Designing a nanobody against a hydrolase

The hydrolase surface covered here joins helices, strands and loops, and it mixes charged side chains with hydrophobic ones. The binder is a nanobody, a single antibody domain whose framework carries three variable loops, CDR1, CDR2 and CDR3.

Target sequence: MIYCFDIDGTICTLTFNSSYEKAQPFPEMLKKINSLYDEGHRIIFFTARGCTSGIDHTDLTLRQLEEWGVKYHELIMNRKPHYDLLVDDKAINVEDFKRATGLK

Starting nanobody: QVQLQESGGGLVQAGGSLRLSCAASGRTSNIFREAWFRQTPGKEREFVAAIRLNTGNALYADSVKGRLTISRGNAKNTVSLQMNVLKPDDTAVYYCAAYGLEGRRVLAYWGQGTQVTVSS

The predicted pose of the binder on its target:
């Protein structure tokens, strides 16, 4: 399958005032993503970082993904609109994903 | 579009040195950053080092600072990892990664890995 994950609030903590350098990873989510990668699934990260501000957070985001040891094929920066709620037939929220995959 | 090939792995005594190389081929013009990771069986992939190709600026994991050096290699599209004062805990498969930029898309490419074994 092809999986598309958000970053903030999904694989790491939300941060106040776009202080993304302070984000802390969710180890169990990262382990699950790595297992999906190793099973042959394609992993995409899709983030809204910088979409409102226009600030390019690519280098920071790459450093964090590297330090957190997560495996992926593609990172998409600055194309995701800001929204309060996504309604989509191929979407699942983080808590339902955790329950469906046995994460705590 | 991009293929990565690691080389230079092998068996070495504790305290010894190895030099790993990662050669990129294919559509390499948009590659702006390369990295090394390592993995032991049953563990998650661990970040080792990264380099931004236009500046040579390097980032290292705390576990390898002062012992490992990432640099641009002598050959075009080559990045090297000099590994000094090797420890048994450095035993792993070492993977290189490269990142290509297409507008706001970063494409991550991965090598197949090279084994490093450090005997006590």
């Amino acid at each position: 399958m092809i999986y598309c994950f958000d970053i903030d609030g999904t694989i790491c903590t939300l941060t106040f005032n776009s202080s993304y350098e302070k984000a802390q990873p969710f180890p169990e989510m990262l382990k699950k993503i790595n297992s999906l990668y190793d099973e042959g699934h394609r992993i995409i990260f899709f983030t809204a970082r910088g979409c409102t501000s226009g600030i390019d957070h690519t280098d920071l985001t790459l450093r964090q993904l590297e330090e957190w040891g997560v495996k992926y094929h593609e990172l998409i920066m600055n194309r995701k609109p800001h929204y309060d709620l996504l309604v989509d037939d191929k979407a699942i929220n983080v808590e339902d994903f955790k329950r469906a995959t046995g994460l705590k | 579009q991009v293929q990565l090939q690691e080389s230079g792995g092998g068996l070495v005594q504790a305290g010894g040195s190895l030099r790993l190389s990662c050669a990129a081929s294919g559509r390499t013009s948009n590659i702006f950053r390369e990295a090394w990771f390592r993995q032991t069986p049953g563990k998650e992939r661990e970040f080792v080092a990264a380099i931004r190709l236009n500046t040579g600026n390097a980032l290292y994991a705390d576990s390898v600072k002062g012992r490992l050096t990432i640099s641009r290699g002598n050959a075009k599209n080559t990045v090297s990892l000099q590994m000094n004062v090797l420890k048994p805990d450095d035993t792993a498969v070492y993977y290189c990664a490269a990142y290509g930029l297409e507008g706001r898309r970063v494409l991550a490419y991965w090598g197949q890995g090279t084994q490093v074994t450090v005997s006590s």

Residues are numbered sequentially along each chain, without an antibody numbering scheme. On the target, Thr58, Asp59, Leu62, Arg63 and Glu66 lie along a helix. Glu74, Leu75 and Ile76 form a strand, with loop residues Lys71 to His73 before it and Met77 to Arg79 after it.

Every structure and binding change described here is a computational prediction, not an experimental observation. Each mutant is made from the incumbent, the best design so far, and compared with it. The first incumbent is the starting nanobody, which has no reliably modelled position on the target.

1. Q: What happens with lysine in place of Arg104 and aspartate in place of Ala108, both in the binder's CDR3? A: The pair is predicted to impair binding. One edit keeps a positive charge and the other adds a negative one, but neither design docks convincingly, so no contacts explain the result.

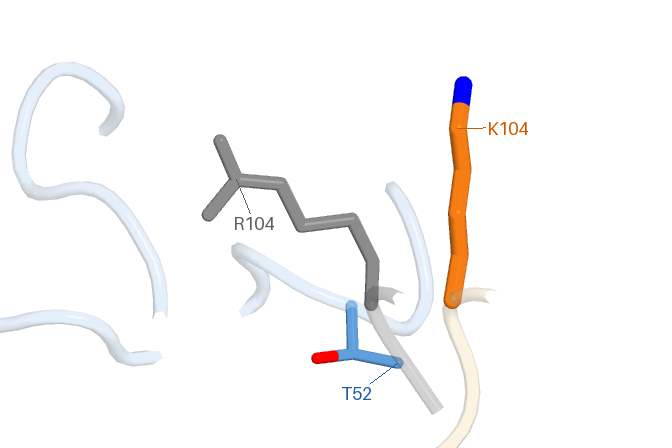
Lysine in place of Arg104 near target Thr52, with the old binder laid onto the new pose; close-ups show the old side chain gray, the new one orange and target residues blue. Dashes in these pictures mark polar contacts in a single prediction; the discussion ignores those that don't recur across predictions.

2. Q: How does the binder fare with lysine in place of Arg33 in CDR1 and leucine in place of Arg104? A: This mutant is also predicted to impair binding. Its placement remains uncertain, and the effects of removing the two arginines cannot be separated.

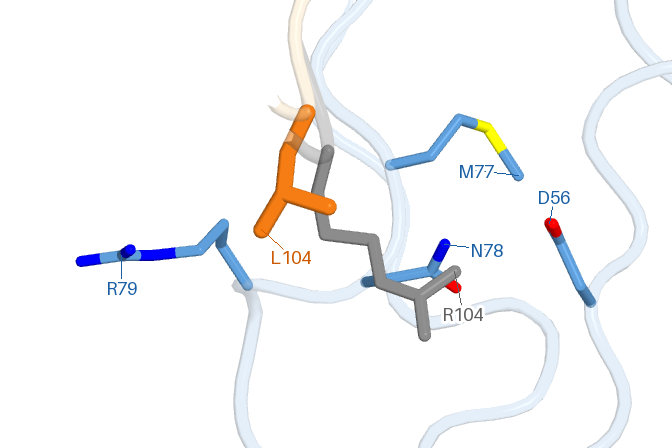
Leucine in place of Arg104, with target Asp56, Met77, Asn78 and Arg79.

3. Q: What about leucine in place of Arg105 in CDR3? A: Trading this charge for a hydrophobic side chain is predicted to impair binding. There is still no dependable pose to show why, and the starting design remains the incumbent.

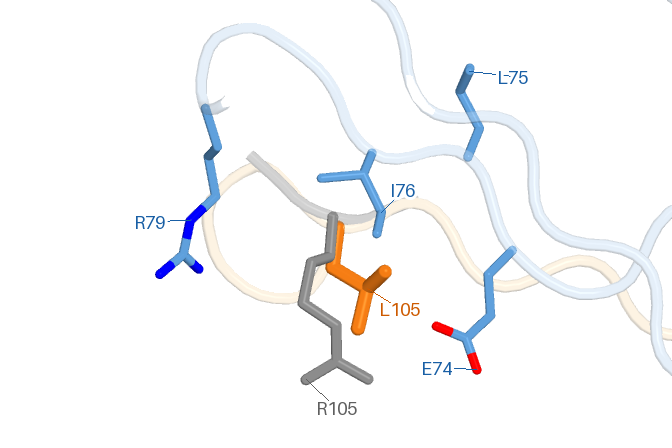
Leucine in place of Arg105, with target Glu74, Leu75, Ile76 and Arg79.

4. Q: What follows from isoleucine in place of Val106 in CDR3? A: The edit is predicted to improve binding, and it is carried forward. A credible pose now appears, in which Ile106 packs against target Leu75 and the two backbones share a hydrogen bond. Both valine and isoleucine suit an extended strand, but the extra carbon may fill the hydrophobic space beside Leu75 more fully.

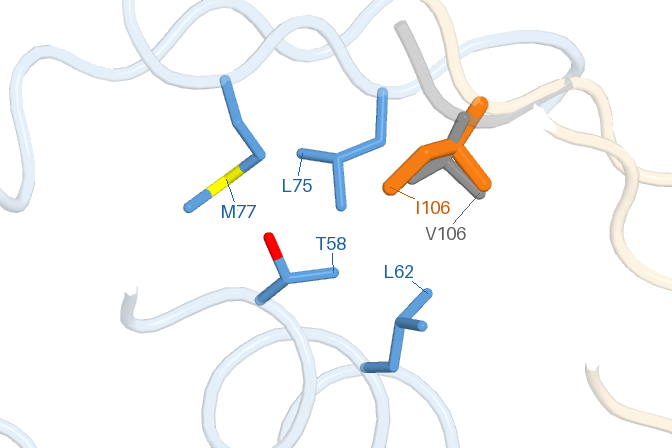
Isoleucine in place of Val106, with target Thr58, Leu62, Leu75 and Met77.

5. Q: What comes of glycine in place of Arg33 together with asparagine in place of Ile106? A: Together they are predicted to impair binding greatly, and the pose becomes unreliable. In the incumbent, Arg33 lies against target Leu62 and forms a salt bridge with Glu66, while Ile106 holds target Leu75. Glycine removes the first side chain and asparagine makes the second polar, so either could be responsible.

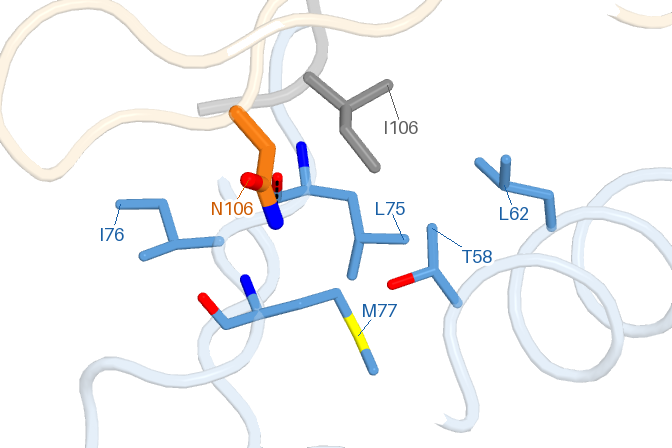
Asparagine in place of Ile106, with target Thr58, Leu62, Leu75, Ile76 and Met77.

6. Q: How do lysine in place of Arg52 in CDR2 and histidine in place of Arg104 affect the design? A: They are predicted to improve binding, and both are kept. Arg52 has a salt bridge with target Asp59, which Lys52 only grazes. His104 still packs against target Arg79 but lacks the arginine's backbone bond to Met77. These losses do not explain the gain. A mostly neutral histidine may sit more comfortably beside positive Arg79, though neither edit is tested alone.

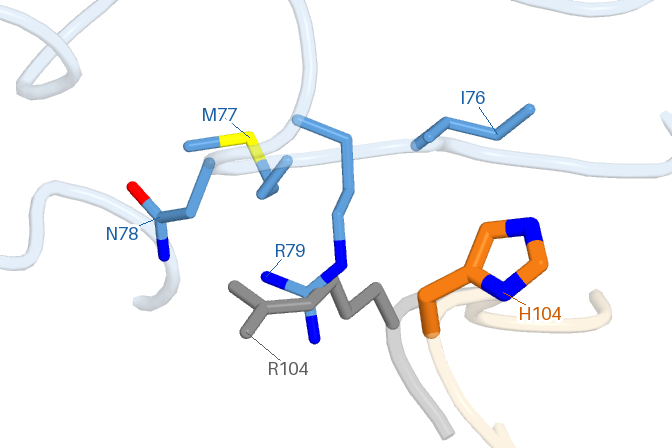
Histidine in place of Arg104, with target Ile76, Met77, Asn78 and Arg79.

7. Q: What happens with tryptophan in place of Arg105 and serine in place of Ala108? A: The combination is predicted to impair binding severely, leaving no trustworthy pose. Arg105, although near the positive target Arg42, forms a salt bridge with Glu74 and rests on Ile76. Ala108 packs against target Tyr72 and His73 and bonds to the His73 backbone. Tryptophan cannot supply the charge and serine adds polarity at a packing site, so both may contribute.

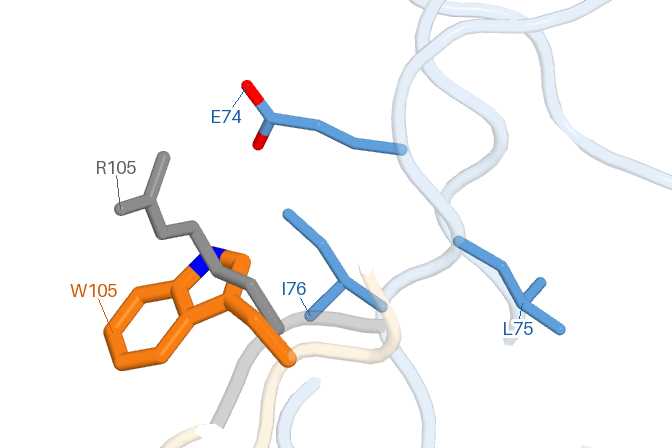
Tryptophan in place of Arg105, with target Glu74, Leu75 and Ile76.

8. Q: What does asparagine in place of Leu107 in CDR3 do? A: It is predicted to impair binding. Leucine packs against target Glu74, whereas asparagine merely brushes Arg42, His73 and Glu74. The binder's Arg105 also loses its contact with target Ile76. Asparagine generally favors strands less than leucine does, which may loosen this stretch.

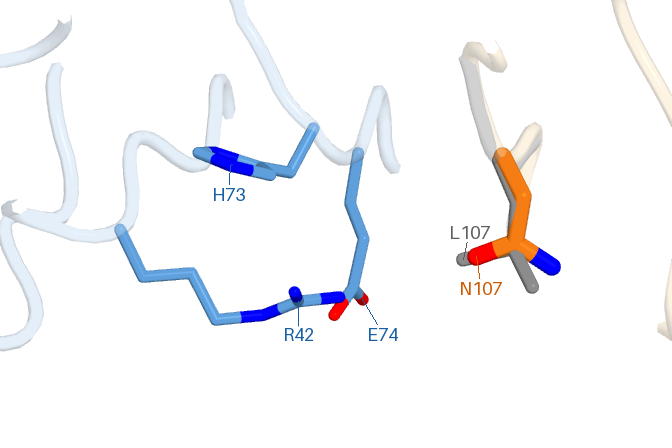
Asparagine in place of Leu107, with target Arg42, His73 and Glu74.

9. Q: And tyrosine in place of Arg33? A: This single edit is predicted to impair binding sharply, and the binder no longer docks convincingly. In the incumbent, Arg33 crosses target Leu62 and forms salt bridges with both Asp59 and Glu66. Tyrosine offers packing surface but no positive charge, suggesting that the acidic helix needs a charged partner here.

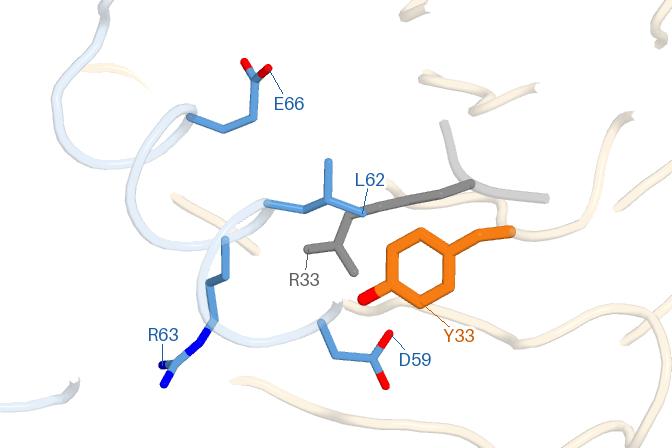
Tyrosine in place of Arg33, with target Asp59, Leu62, Arg63 and Glu66.

10. Q: What is the effect of leucine in place of Ala108? A: Leucine is predicted to improve binding greatly and joins the incumbent. It keeps the backbone bond to target His73 and the packing on Tyr72, though it no longer packs on His73. Elsewhere, Lys52 settles against target Asp59 and His104 gains a hydrogen bond to the Met77 backbone. The binder's Phe37 and Tyr99 stop packing on target Glu66, and its Arg45 leaves Lys71. The larger hydrophobic side chain may fit Tyr72 better and shift how the whole binder sits.

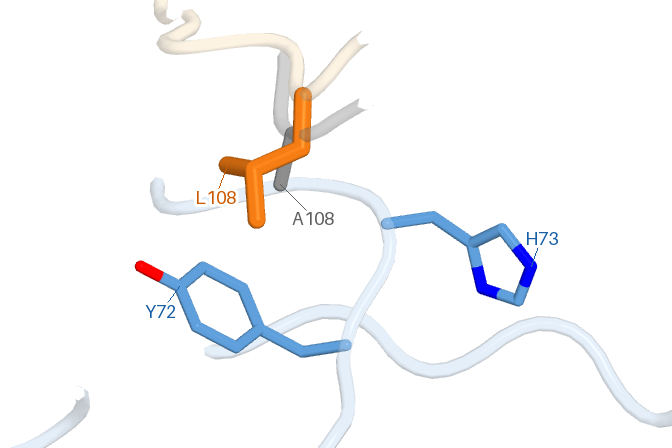
Leucine in place of Ala108, with target Tyr72 and His73.

11. Q: How does lysine in place of Arg105 compare? A: Although it keeps the charge, it is predicted to impair binding. Lysine packs on target Ile76 and avoids Arg42, but the salt bridge with Glu74 disappears. Next door, His104 gains a hydrogen bond to target Arg79 while losing both of its bonds to the Met77 backbone. Arginine's reach and broad charged tip probably matter as well as its charge.

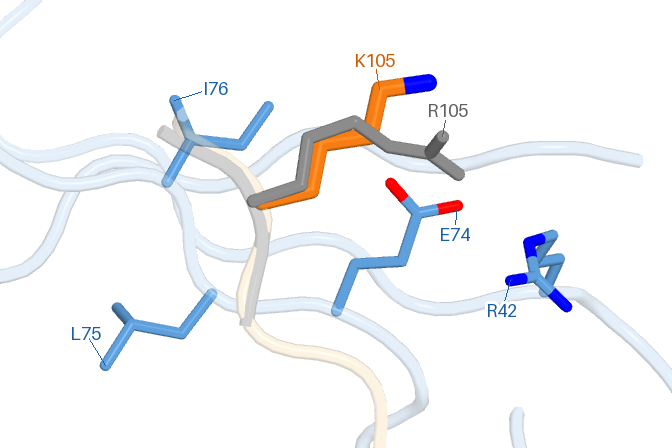
Lysine in place of Arg105, with target Arg42, Glu74, Leu75 and Ile76.

12. Q: What results from asparagine in place of His104 and glycine in place of Leu108? A: The mutant is predicted to impair binding heavily. Asn104 keeps the backbone pairing with target Met77 and the packing on Arg79, but loses the second Met77 bond and the contact with Asn78. Gly108 still bonds to target His73 but has no side chain for Tyr72. The binder's Tyr99 also lets go of target Leu62 and Glu66, and its Arg45 approaches the like-charged Lys71. Backbone pairing alone appears insufficient, though the blame cannot be divided between the edits.

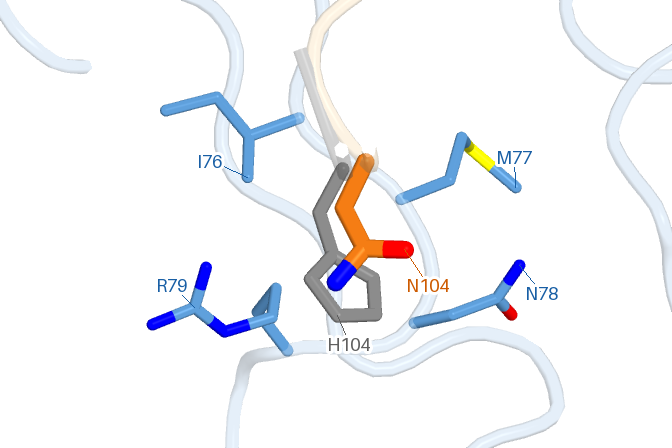
Asparagine in place of His104, with target Ile76, Met77, Asn78 and Arg79.

13. Q: What about proline in place of Leu107? A: Proline is predicted to impair binding drastically. Where leucine rests on target Glu74, the mutant has no dependable pose. Proline restricts the backbone and lacks an amide hydrogen, so it probably distorts the segment between binder positions 106 and 108, both of which bond to the target's backbone.

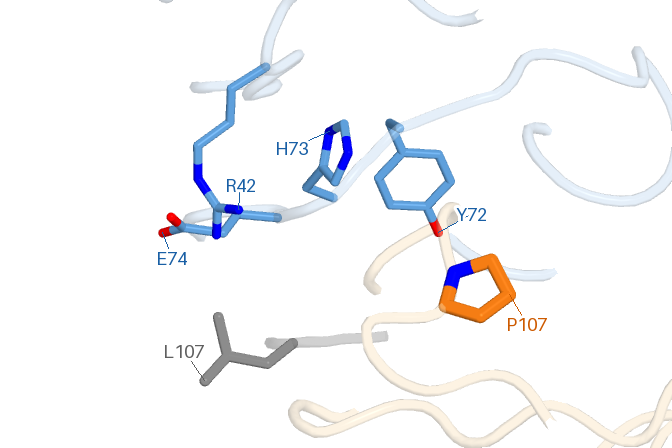
Proline in place of Leu107, with the mutant laid onto the earlier design's pose beside target Arg42, Tyr72, His73 and Glu74.

14. Q: How does the design respond to phenylalanine in place of Leu108? A: The edit is predicted to impair binding by a wide margin. The backbone bond to target His73 survives, but the packing on Tyr72 is lost, and the binder's Phe37 returns to target Glu66. A rigid, flat ring seems to fit poorly in the space that leucine occupies.

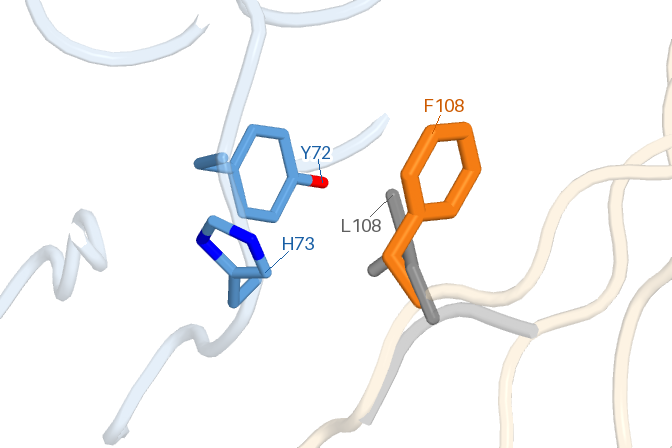
Phenylalanine in place of Leu108, with target Tyr72 and His73.

15. Q: What happens with tyrosine in place of the binder's Leu59 in CDR2 and arginine in place of Leu101 in CDR3? A: The two are predicted to improve binding, and both are carried forward. Tyr59 packs on target Arg63 as leucine did, and an aromatic face can suit arginine's flat charged group. Arg101 lightly touches target Thr58, where leucine had no steady contact. The binder's Arg33 regains a salt bridge with target Asp59, which had lapsed, and Arg105 adds packing on Glu74. Neither edit can be credited separately.

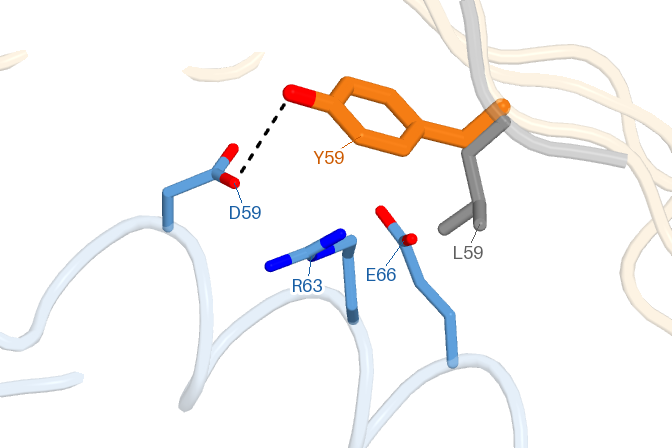
Tyrosine in place of the binder's Leu59, with target Asp59, Arg63 and Glu66.

16. Q: What does asparagine in place of Tyr99 in CDR3 bring? A: It is predicted to impair binding strongly. Both residues pack on target Leu62, but only tyrosine hydrogen-bonds to Glu66, probably because asparagine is too short. Framework residue Glu44 also moves away from target Asp38 and loses its salt bridge with Lys71, while Arg105 stops packing on Glu74. The effect thus spreads beyond the edited site.

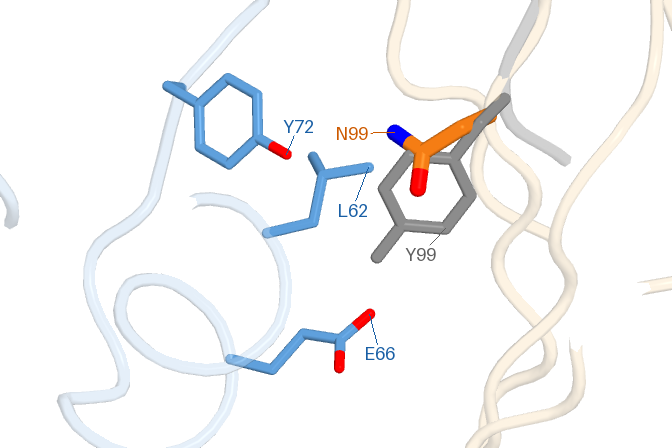
Asparagine in place of Tyr99, with target Leu62, Glu66 and Tyr72.

17. Q: How does tyrosine in place of Arg105 fare? A: This exchange is predicted to impair binding. Tyrosine lies on target Ile76, giving up both the packing and the salt bridge with Glu74. As with lysine, escaping the like charge of target Arg42 apparently fails to repay that loss.

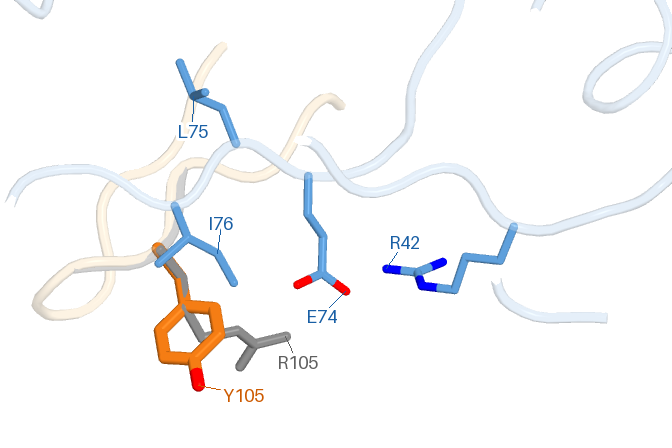
Tyrosine in place of Arg105, with target Arg42, Glu74, Leu75 and Ile76.

18. Q: What follows from threonine in place of Leu107? A: Binding is predicted to stay about the same, so the incumbent keeps leucine. Threonine only skims target His73 and Glu74, but Arg101 gains a hydrogen bond to target Thr58 and Arg105 draws away from Arg42. These shifts may offset the lost packing. Threonine also favors strands, which could explain why it is tolerated where asparagine and proline are not.

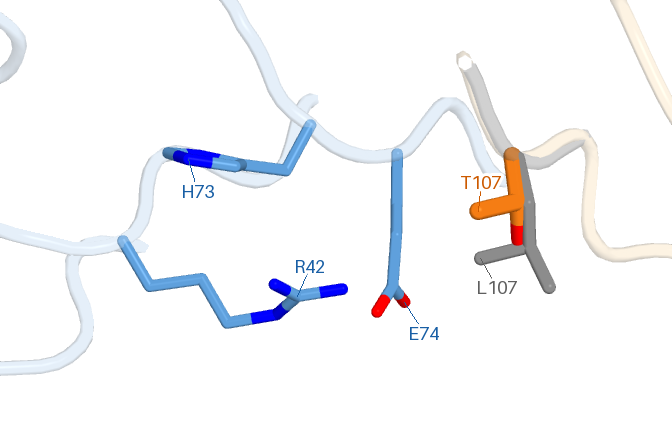
Threonine in place of Leu107, with target Arg42, His73 and Glu74.

19. Q: What is the effect of tyrosine in place of Leu108? A: Tyrosine is predicted to impair binding greatly. It packs on target Tyr72 and hydrogen-bonds to that residue's backbone, but the backbone pairing with His73 is lost. Phenylalanine keeps the pairing and loses the packing, so an aromatic ring may be too bulky to allow both.

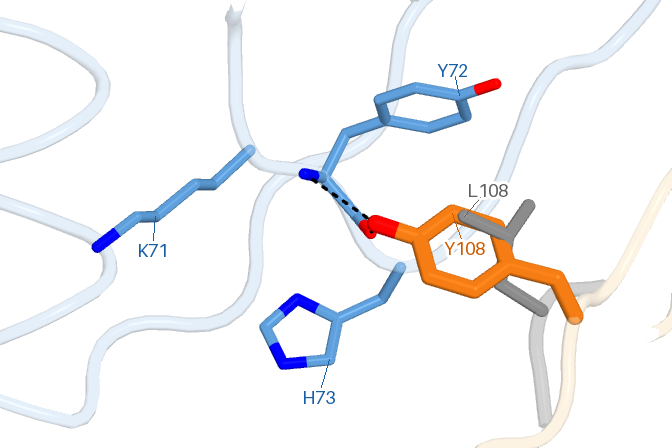
Tyrosine in place of Leu108, with target Lys71, Tyr72 and His73.

The best design overall is mutant 15, which carries Lys52, Tyr59, Arg101, His104, Ile106 and Leu108. It has a confidently modelled interface and is predicted to bind far better than the starting nanobody.

Final nanobody: QVQLQESGGGLVQAGGSLRLSCAASGRTSNIFREAWFRQTPGKEREFVAAIKLNTGNAYYADSVKGRLTISRGNAKNTVSLQMNVLKPDDTAVYYCAAYGREGHRILLYWGQGTQVTVSS

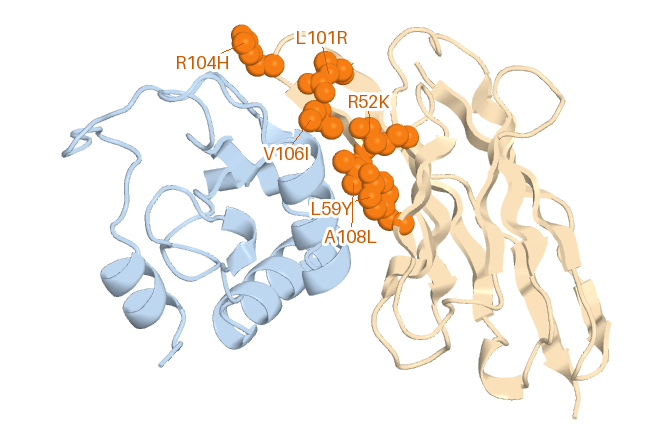
The final complex, with the target pale blue, the binder pale orange and the side chains that differ from the start as orange spheres.

What does this target want from a binder? The predictions favor a CDR3 that runs along the target's strand, with binder positions 104, 106 and 108 pairing with the backbones of Met77, Leu75 and His73. Medium-sized aliphatic side chains suit two of these sites: isoleucine at 106 against Leu75, and leucine at 108 against Tyr72. Position 105 favors arginine for target Glu74, and 107 accepts leucine or threonine. Histidine at 104 fits against target Asn78 and Arg79, though it is never tested as a lone edit.

On the target's helix, the predictions favor arginine at binder position 33 to bridge Asp59 and Glu66, and tyrosine at 99 to cover Leu62 while reaching Glu66. In supporting roles, the binder's Phe32, Phe47 and Tyr59 pack on target Leu62, Glu66 and Arg63 respectively, and its Glu44 pairs with Lys71.

The edits to avoid, by the same predictions, are aromatic rings at 108, proline or asparagine at 107, tyrosine at 33, asparagine at 99, and replacement of Arg105, even by lysine.